# Nanobody substitutions against an MmcQ/YjbR family protein

The target is an MmcQ/YjbR family DNA-binding protein from Mucilaginibacter.

Target sequence: MHTNTLIYLQYIRDIISAMPGTREGICYGTEGFYVQKKLLARMKEDGETLVIHTKTRETWMDIDPETFFITDHYLNSDYILVTLARVQPEDLKKLLGDAWLARAPKTLLKQYLG

Starting nanobody, numbered sequentially along the chain: QVQLQESGGGLVQAGGSLRLSCAASGSLFSTNVQGWYRQAPGKEREFVAGITSSGDLLYADSVKGRFTISRDNAKNTVYLQMNSLKPEDTAVYYCAVVDFLPVILSGVLGDDSVYWGQGTQVTVSS

Folding the sequences together gives this model.
Amino acid sequence: MHTNTLIYLQYIRDIISAMPGTREGICYGTEGFYVQKKLLARMKEDGETLVIHTKTRETWMDIDPETFFITDHYLNSDYILVTLARVQPEDLKKLLGDAWLARAPKTLLKQYLG
Amino acid sequence: QVQLQESGGGLVQAGGSLRLSCAASGSLFSTNVQGWYRQAPGKEREFVAGITSSGDLLYADSVKGRFTISRDNAKNTVYLQMNSLKPEDTAVYYCAVVDFLPVILSGVLGDDSVYWGQGTQVTVSS
């Protein structure tokens, strides 16, 4: 299997573009994914690690610390690092969906709730 | 599948308070909104309050500042504290759990995405 940054990015885009109010931009020199003004996820400079907003990172790290981890830079933040070569597709969808739900403006959420 | 058990409705005078409870059993969706809708006679069901799986609180403008939603994760129970009640708050209140991941991925809130409680009557007399 050829693993490269472009394959990872296209898969992430397919998931994120289905979610309302999302866009892609540059975040610290690499691809960033947003809901309106809020960052959901960004690619690390290595092109193999995705940084994702999460409020449940301890649960993920307890399950699989080789796939889900942090570095000192992220210690006091709501972000987790994900090894894209190791993550299961279902887990990535869940993480990105949870990020969207946590960061989307309340007005956007209310439109779906009725 | 999620099953919901509501309690706490009743009759109260205007200005009074009630607390609704909704115990959820079964497997909760990981990406969800737990909350409350209400339906007054002759009106469409409307969203009242919700708490997201990430802990964010959502309120309809008509109840903001008067109602407070909370969750006890150990009991898998959501509470709606209703203060400063008005006759306009009279309705059947439905607990709901919305499986939000299919909604955000498809853009459509389908019938299969929402689980409903049986409803509990809240009546506010003037």

All structures and binding effects here are model predictions, and experiments might show something different.

## L57Y

What happens when the binder's Leu57, in CDR2, becomes tyrosine? The substitution is predicted to destabilize the complex. Leu57 hydrogen-bonds to target Lys106 through its own backbone, which tyrosine could in principle also do. The variant has no reliable pose, so the contacts leave the loss unexplained.

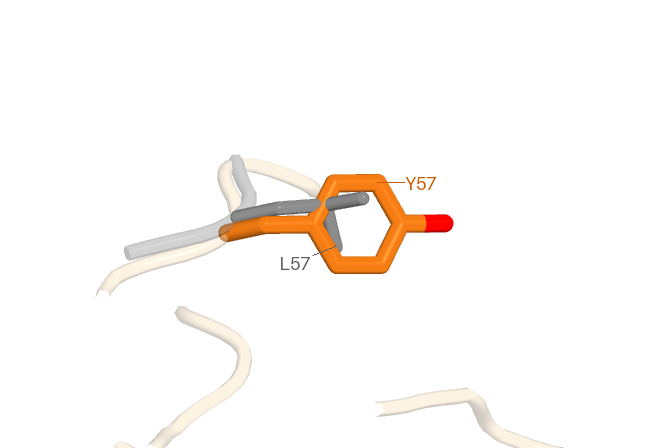
L57Y, with no target residue near enough to draw; close-ups show the old side chain in gray, the new one in orange and target residues in blue. Dashes in these pictures mark polar contacts in a single prediction; some don't hold up in repeat predictions, and the text doesn't count them.

## S53A

Does the hydroxyl of CDR2's Ser53 matter? Removing it with S53A is predicted to destabilize the complex. Serine only grazes target Asp98 and Leu101, and alanine makes no lasting contact. Nearby, binder Thr31 trades its hydrogen bond to Asp98 for simple packing and leaves target Leu101, while binder Ser54 leaves target Ala102. The hydroxyl may help position these neighbors.

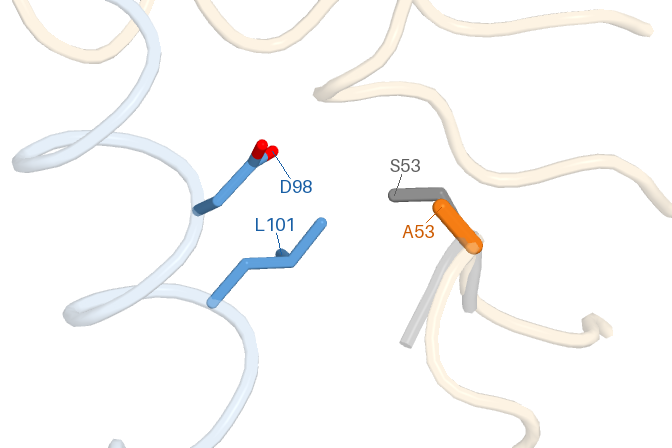
S53A with target Asp98 and Leu101.

## L58A

Can a small alanine stand in for Leu58 of CDR2? This variant is predicted to destabilize the complex greatly. Leucine rests against target Lys106 and Leu109, whereas the alanine variant cannot be placed with confidence. A lone methyl group probably falls short of that greasy patch, which includes the lysine's hydrocarbon stem.

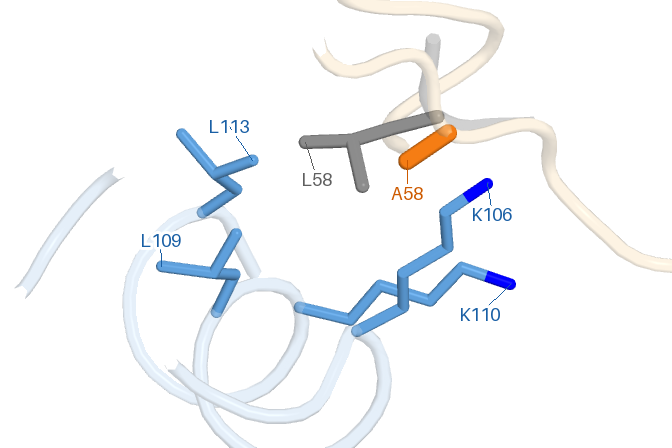
L58A laid onto the earlier design's pose, with target Lys106, Leu109, Lys110 and Leu113.

## I104R

How does arginine fare in place of Ile104 in CDR3? The model predicts that it destabilizes the complex. Isoleucine nestles against target Met19, Gly97 and Trp100, and with arginine the pose becomes uncertain. That surface is nonpolar, so it likely offers a charged group little in return for the water it must shed.

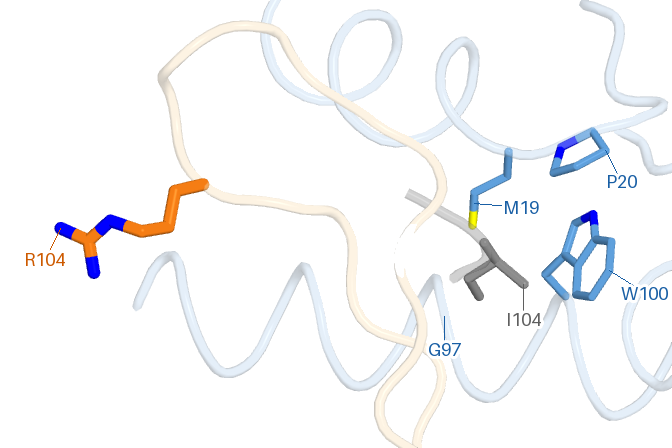
I104R laid onto the earlier design's pose, with target Met19, Pro20, Gly97 and Trp100.

## F100P

What if CDR3's Phe100 becomes proline? F100P is predicted to destabilize the complex severely. The phenyl ring sits among target Trp100, Leu101, Leu109, Tyr112 and Leu113, but no dependable pose emerges for proline. It has little reach, lacks a backbone NH and restricts the chain, any of which could upset this part of the loop.

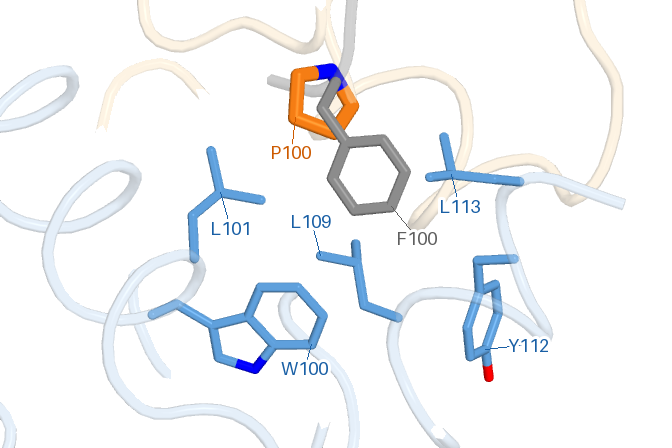
F100P with target Trp100, Leu101, Leu109, Tyr112 and Leu113.

## D56Y

Would tyrosine serve better than Asp56 in CDR2? The exchange is predicted to destabilize the complex. Aspartate merely brushes target Lys55, Leu101 and Ala102, while tyrosine packs against Ala102 and hydrogen-bonds to its backbone. These added contacts do not explain the result, though losing a negative charge near Lys55 may contribute.

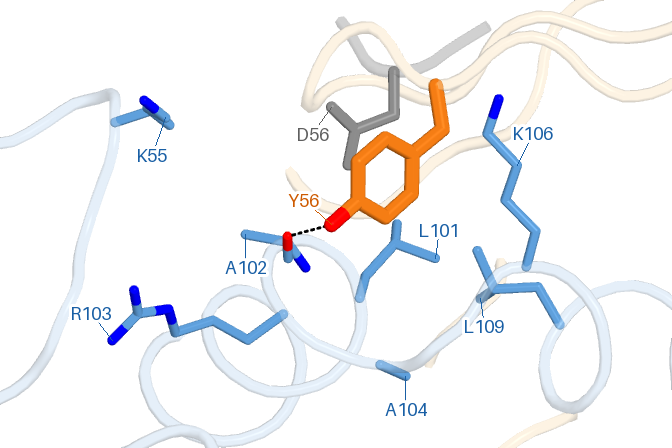
D56Y with nearby target residues, including Lys55, Leu101, Ala102 and Lys106.

## L58K

And what of lysine, a longer side chain, at binder position 58? It is predicted to destabilize the complex sharply. Leucine's packing on target Lys106 and Leu109 gives way to an unresolved pose. Lysine presumably lacks the branched, nonpolar shape that fits here, and its charge would lie close to target Lys106 and Lys110.

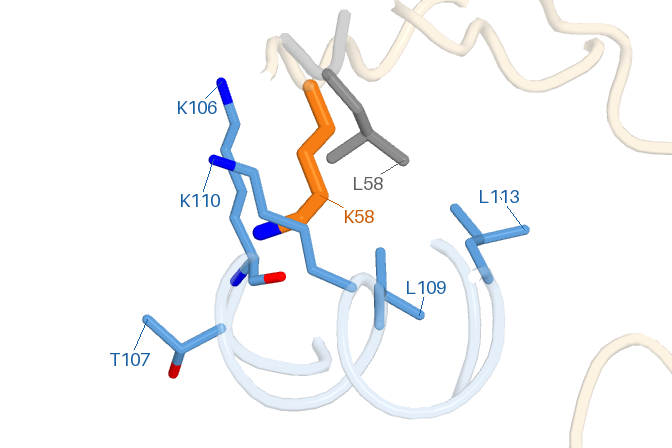
L58K laid onto the earlier design's pose, with target Lys106, Thr107, Leu109, Lys110 and Leu113.

## Y59I

How much changes when Tyr59 of CDR2 becomes isoleucine? Predicted stability stays about the same, and the substitution is not kept. Both residues hydrogen-bond to target Lys110 through their own backbone, which probably makes the side chain less important. Binder Leu105 also picks up a contact with target Met19, to no evident benefit.

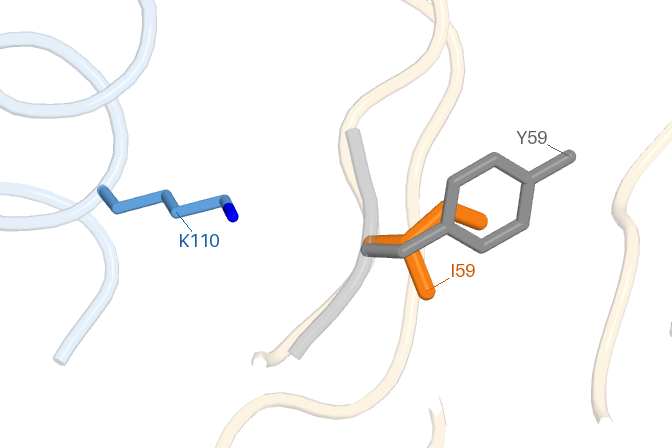
Y59I with target Lys110.

## F100M

What does methionine do in place of the binder's Phe100? It is predicted to stabilize the complex greatly, and this variant becomes the best design so far. Where phenylalanine fills the target's hydrophobic cluster, methionine only skims target Leu101, Leu109 and Leu113. Meanwhile, target Lys94 gains a hydrogen bond from binder Ser30 and packing from binder Leu101, although binder Thr31 loses touch with target Leu101.

The local contacts alone would not suggest such a gain. Perhaps a flexible nonpolar chain lets the surrounding loops settle in a way that neither the bulky ring nor proline allows.

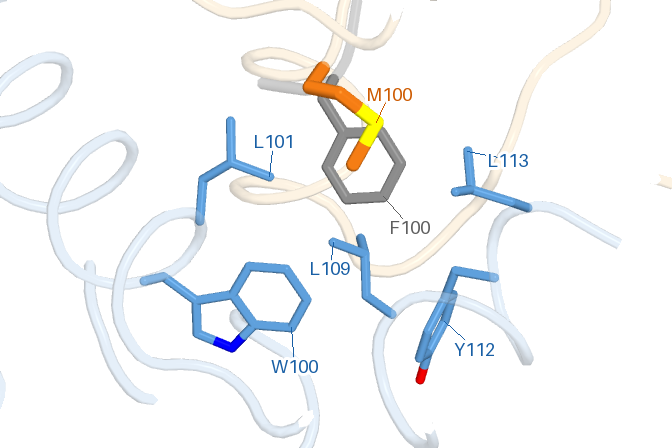
F100M with target Trp100, Leu101, Leu109, Tyr112 and Leu113.

## L109I

With Met100 in place, does it matter if CDR3's Leu109 becomes its isomer, isoleucine? The swap is predicted to destabilize the complex. Leucine lightly touches target Tyr112 and Leu113. Isoleucine packs more firmly on Leu113, and binder Met100 settles against target Leu101, but binder Leu105 loses target Lys93. Branching nearer the backbone may shift the loop at a net cost.

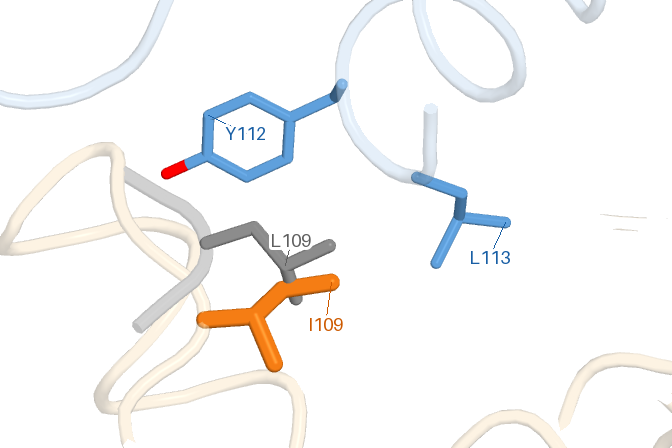
L109I with target Tyr112 and Leu113.

## V33A

What follows from trimming CDR1's Val33 to alanine? V33A is predicted to destabilize the complex heavily. Valine presses on target Leu113, as do the binder's framework residues Tyr37 and Phe47, and the trimmed variant has no trustworthy pose. Removing two methyl groups probably opens a gap in the pocket around that leucine.

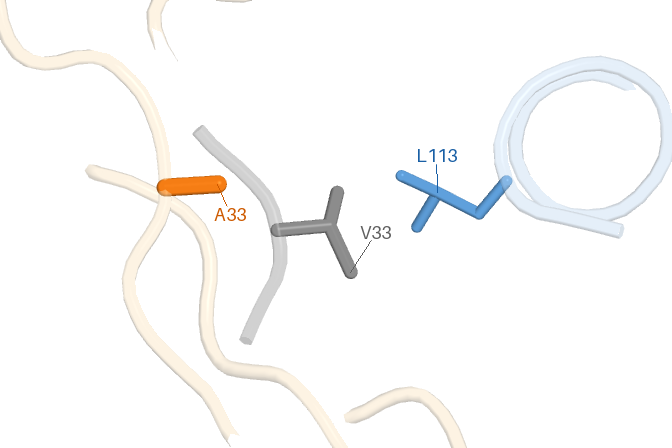
V33A with target Leu113.

## V98M

Is there room for methionine at Val98 in CDR3? This substitution is predicted to destabilize the complex by a wide margin. Both side chains pack on target Leu113. Elsewhere, binder Thr31 regains target Leu101, but binder Ser30, Ile104 and Leu105 lose their respective contacts with target Lys94, Gly97 and Lys93. The longer chain may crowd the pocket and tilt the binder away from that helix.

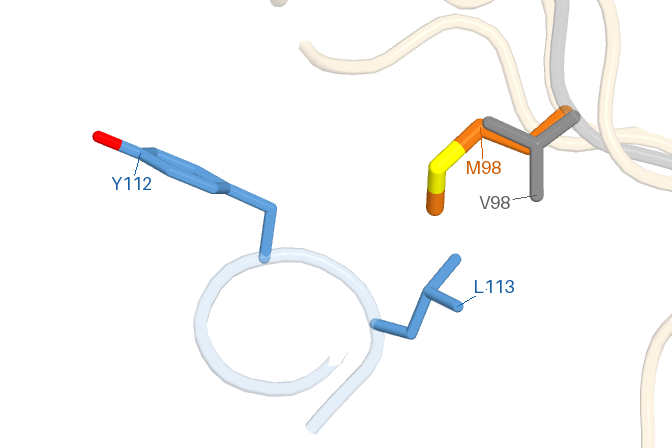
V98M with target Tyr112 and Leu113.

## T31V

What is the effect of replacing CDR1's Thr31 with the similarly shaped valine? The variant is predicted to destabilize the complex. Threonine's hydrogen bond to target Asp98 is exchanged for packing on target Lys94, Gly97, Asp98 and Leu101. Binder Ser30 loses its bond to Lys94, and binder Leu105 moves from target Lys93 to Met19. The new packing apparently fails to repay those losses.

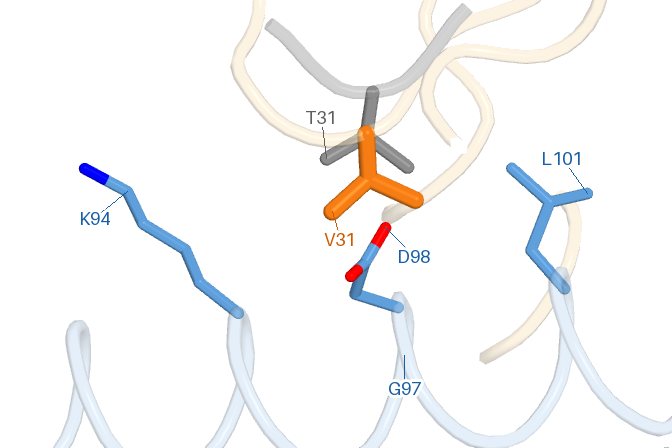
T31V with target Lys94, Gly97, Asp98 and Leu101.

## T31P

How about proline at that same binder position? T31P is predicted to stabilize the complex and joins F100M in the best design so far. Proline lies against target Lys94, Gly97 and Asp98. Like valine, it gives up the hydrogen bonds of binder positions 30 and 31, along with Leu105's contact with target Lys93.

This time, however, binder Phe29 packs onto target Thr59, Trp60 and Ile63. Proline may hold CDR1 in a shape that brings the aromatic ring to this additional patch.

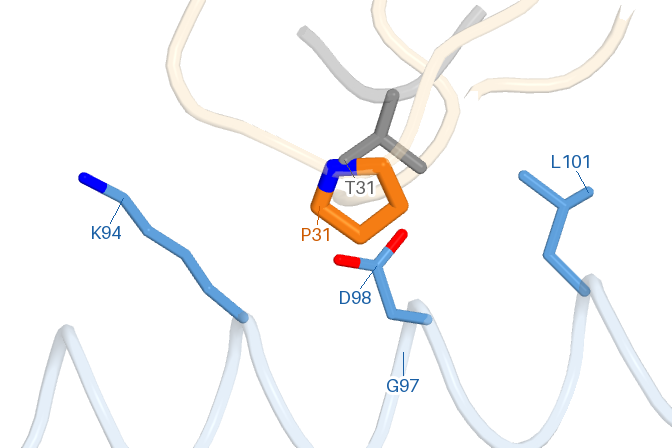
T31P with target Lys94, Gly97, Asp98 and Leu101.

## P102L

What happens if CDR3's Pro102 is exchanged for leucine? The prediction is that it strongly destabilizes the complex. Neither residue makes a persistent target contact. Binder Asp56 gains a salt bridge to target Lys55 and binder Ile104 reaches target Pro20, but binder Phe29 loses target Thr59 and Ile63, as well as a backbone hydrogen bond to Lys94. Proline likely shapes CDR3, with effects that spread to CDR1.

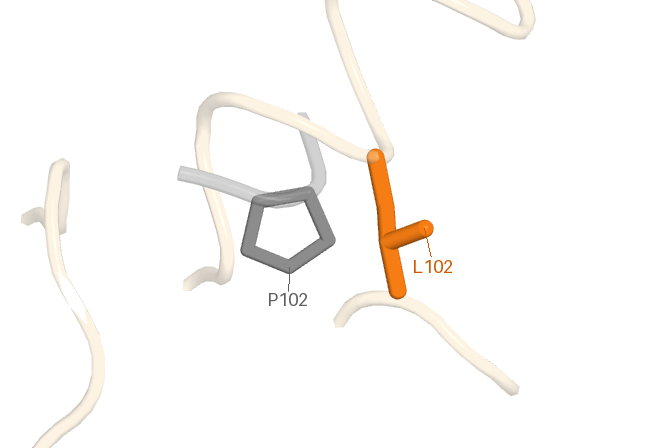
P102L, with no target residue near enough to draw.

## D112R

What does reversing the charge of CDR3's Asp112 do? D112R is predicted to stabilize the complex and is carried into the best design so far. Aspartate has no steady partner, whereas arginine hydrogen-bonds to the backbone of target Leu113. Its length and positive charge plausibly suit the backbone oxygens near the target's C terminus.

Binder Leu105 also regains target Lys93, binder Leu109 packs on target Tyr112, and binder Pro31 shifts from target Lys94 to Leu101. In exchange, binder Met100 loosens from target Leu101, and a hydrogen bond from binder Ser53 to target Asp98 disappears.

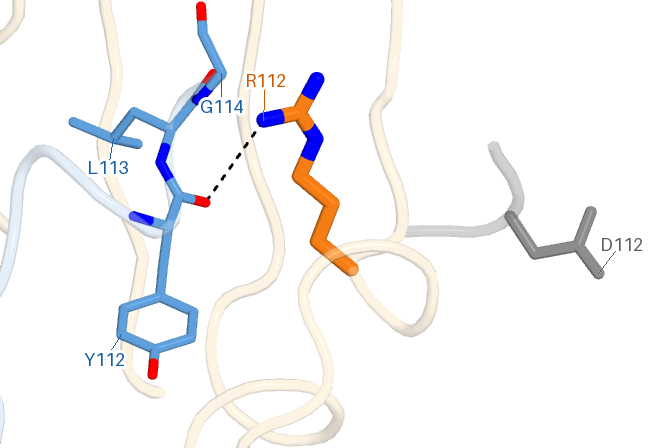
D112R with target Tyr112, Leu113 and Gly114, the old binder laid onto the new pose.

## L58D

Could a negative charge suit the binder's Leu58 position? Aspartate is predicted to destabilize the complex markedly. It packs on target Lys110 and forms a salt bridge with it, but abandons leucine's contacts with target Lys106 and Leu109. Binder Pro31 returns from target Leu101 to Lys94, and binder Ser53 and Met100 recover the contacts just lost. Taken with alanine and lysine, this suggests that hydrophobic fit matters more here than an exposed ion pair.

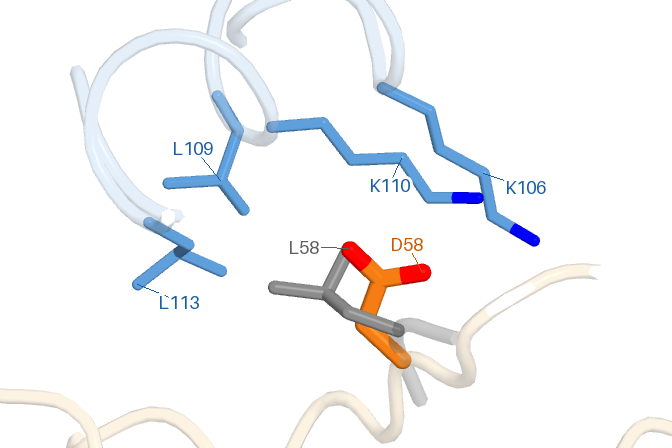
L58D with target Lys106, Leu109, Lys110 and Leu113.

## S106H

How does histidine compare with Ser106 in CDR3? S106H is predicted to destabilize the complex. Serine just reaches target Ala18, and histidine finds no stable contact. Binder Phe29 and Pro31 both gain target Lys94, and binder Ser53 bonds to target Asp98. However, Phe29 leaves target Thr59 and Ile63, and Pro31 leaves Asp98. The larger side chain may nudge the binder off Phe29's patch, though the link is indirect.

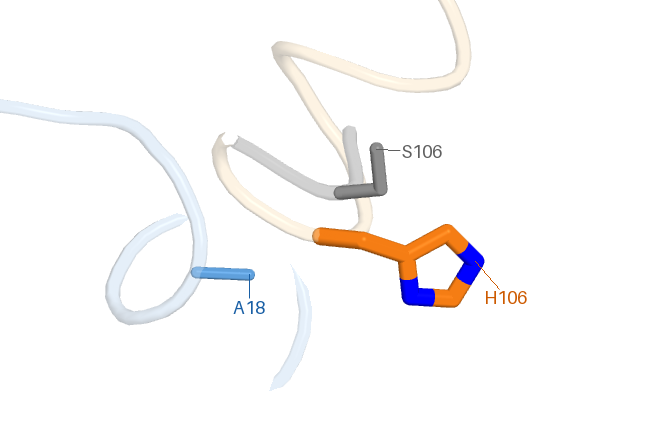
S106H with target Ala18.

## The resulting design

The best design overall carries T31P+F100M+D112R. It is predicted to form a far more stable complex than the starting nanobody, with a confidently modelled interface.

Final sequence: QVQLQESGGGLVQAGGSLRLSCAASGSLFSPNVQGWYRQAPGKEREFVAGITSSGDLLYADSVKGRFTISRDNAKNTVYLQMNSLKPEDTAVYYCAVVDMLPVILSGVLGDRSVYWGQGTQVTVSS

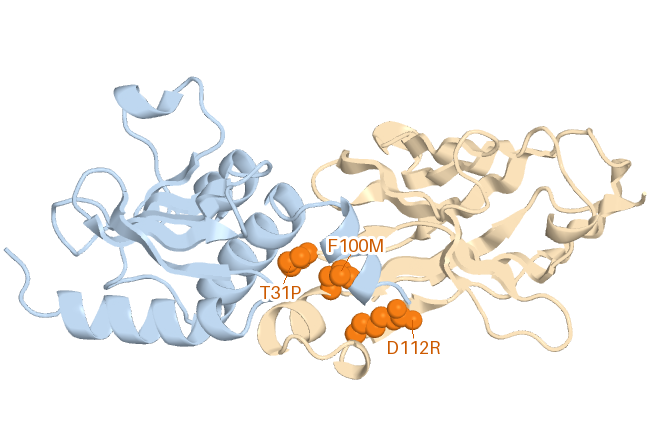
The whole final complex, with the target in pale blue, the binder in pale orange and side chains that differ from the start as orange spheres.

## What this target wants from a binder

The predictions favor a snug hydrophobic pocket for target Leu113, built from binder Val33, Tyr37, Phe47 and Val98. Neither shrinking Val33 nor lengthening Val98 is tolerated. Hydrogen bonds from binder Tyr37 and Arg112 to that leucine's backbone complete the site.

Along the neighboring helices, they favor leucine at binder position 58, against target Lys106 and Leu109, and isoleucine at 104, against target Met19, Gly97 and Trp100. Charged replacements fare poorly at both. Binder positions 57 and 59 supply backbone hydrogen bonds, with 59 accepting isoleucine, and binder Asp61 pairs with target Lys110.

Loop shape also appears to matter. The favored binder has flexible methionine at 100 and prolines at 31 and 102, with Phe29 resting on target Thr59, Trp60 and Ile63. It keeps Ser53, Asp56, Leu57, Ser106 and Leu109, even though their side chains look peripheral. The predictions argue against proline at 100, and against pursuing a new local contact at the expense of packing elsewhere.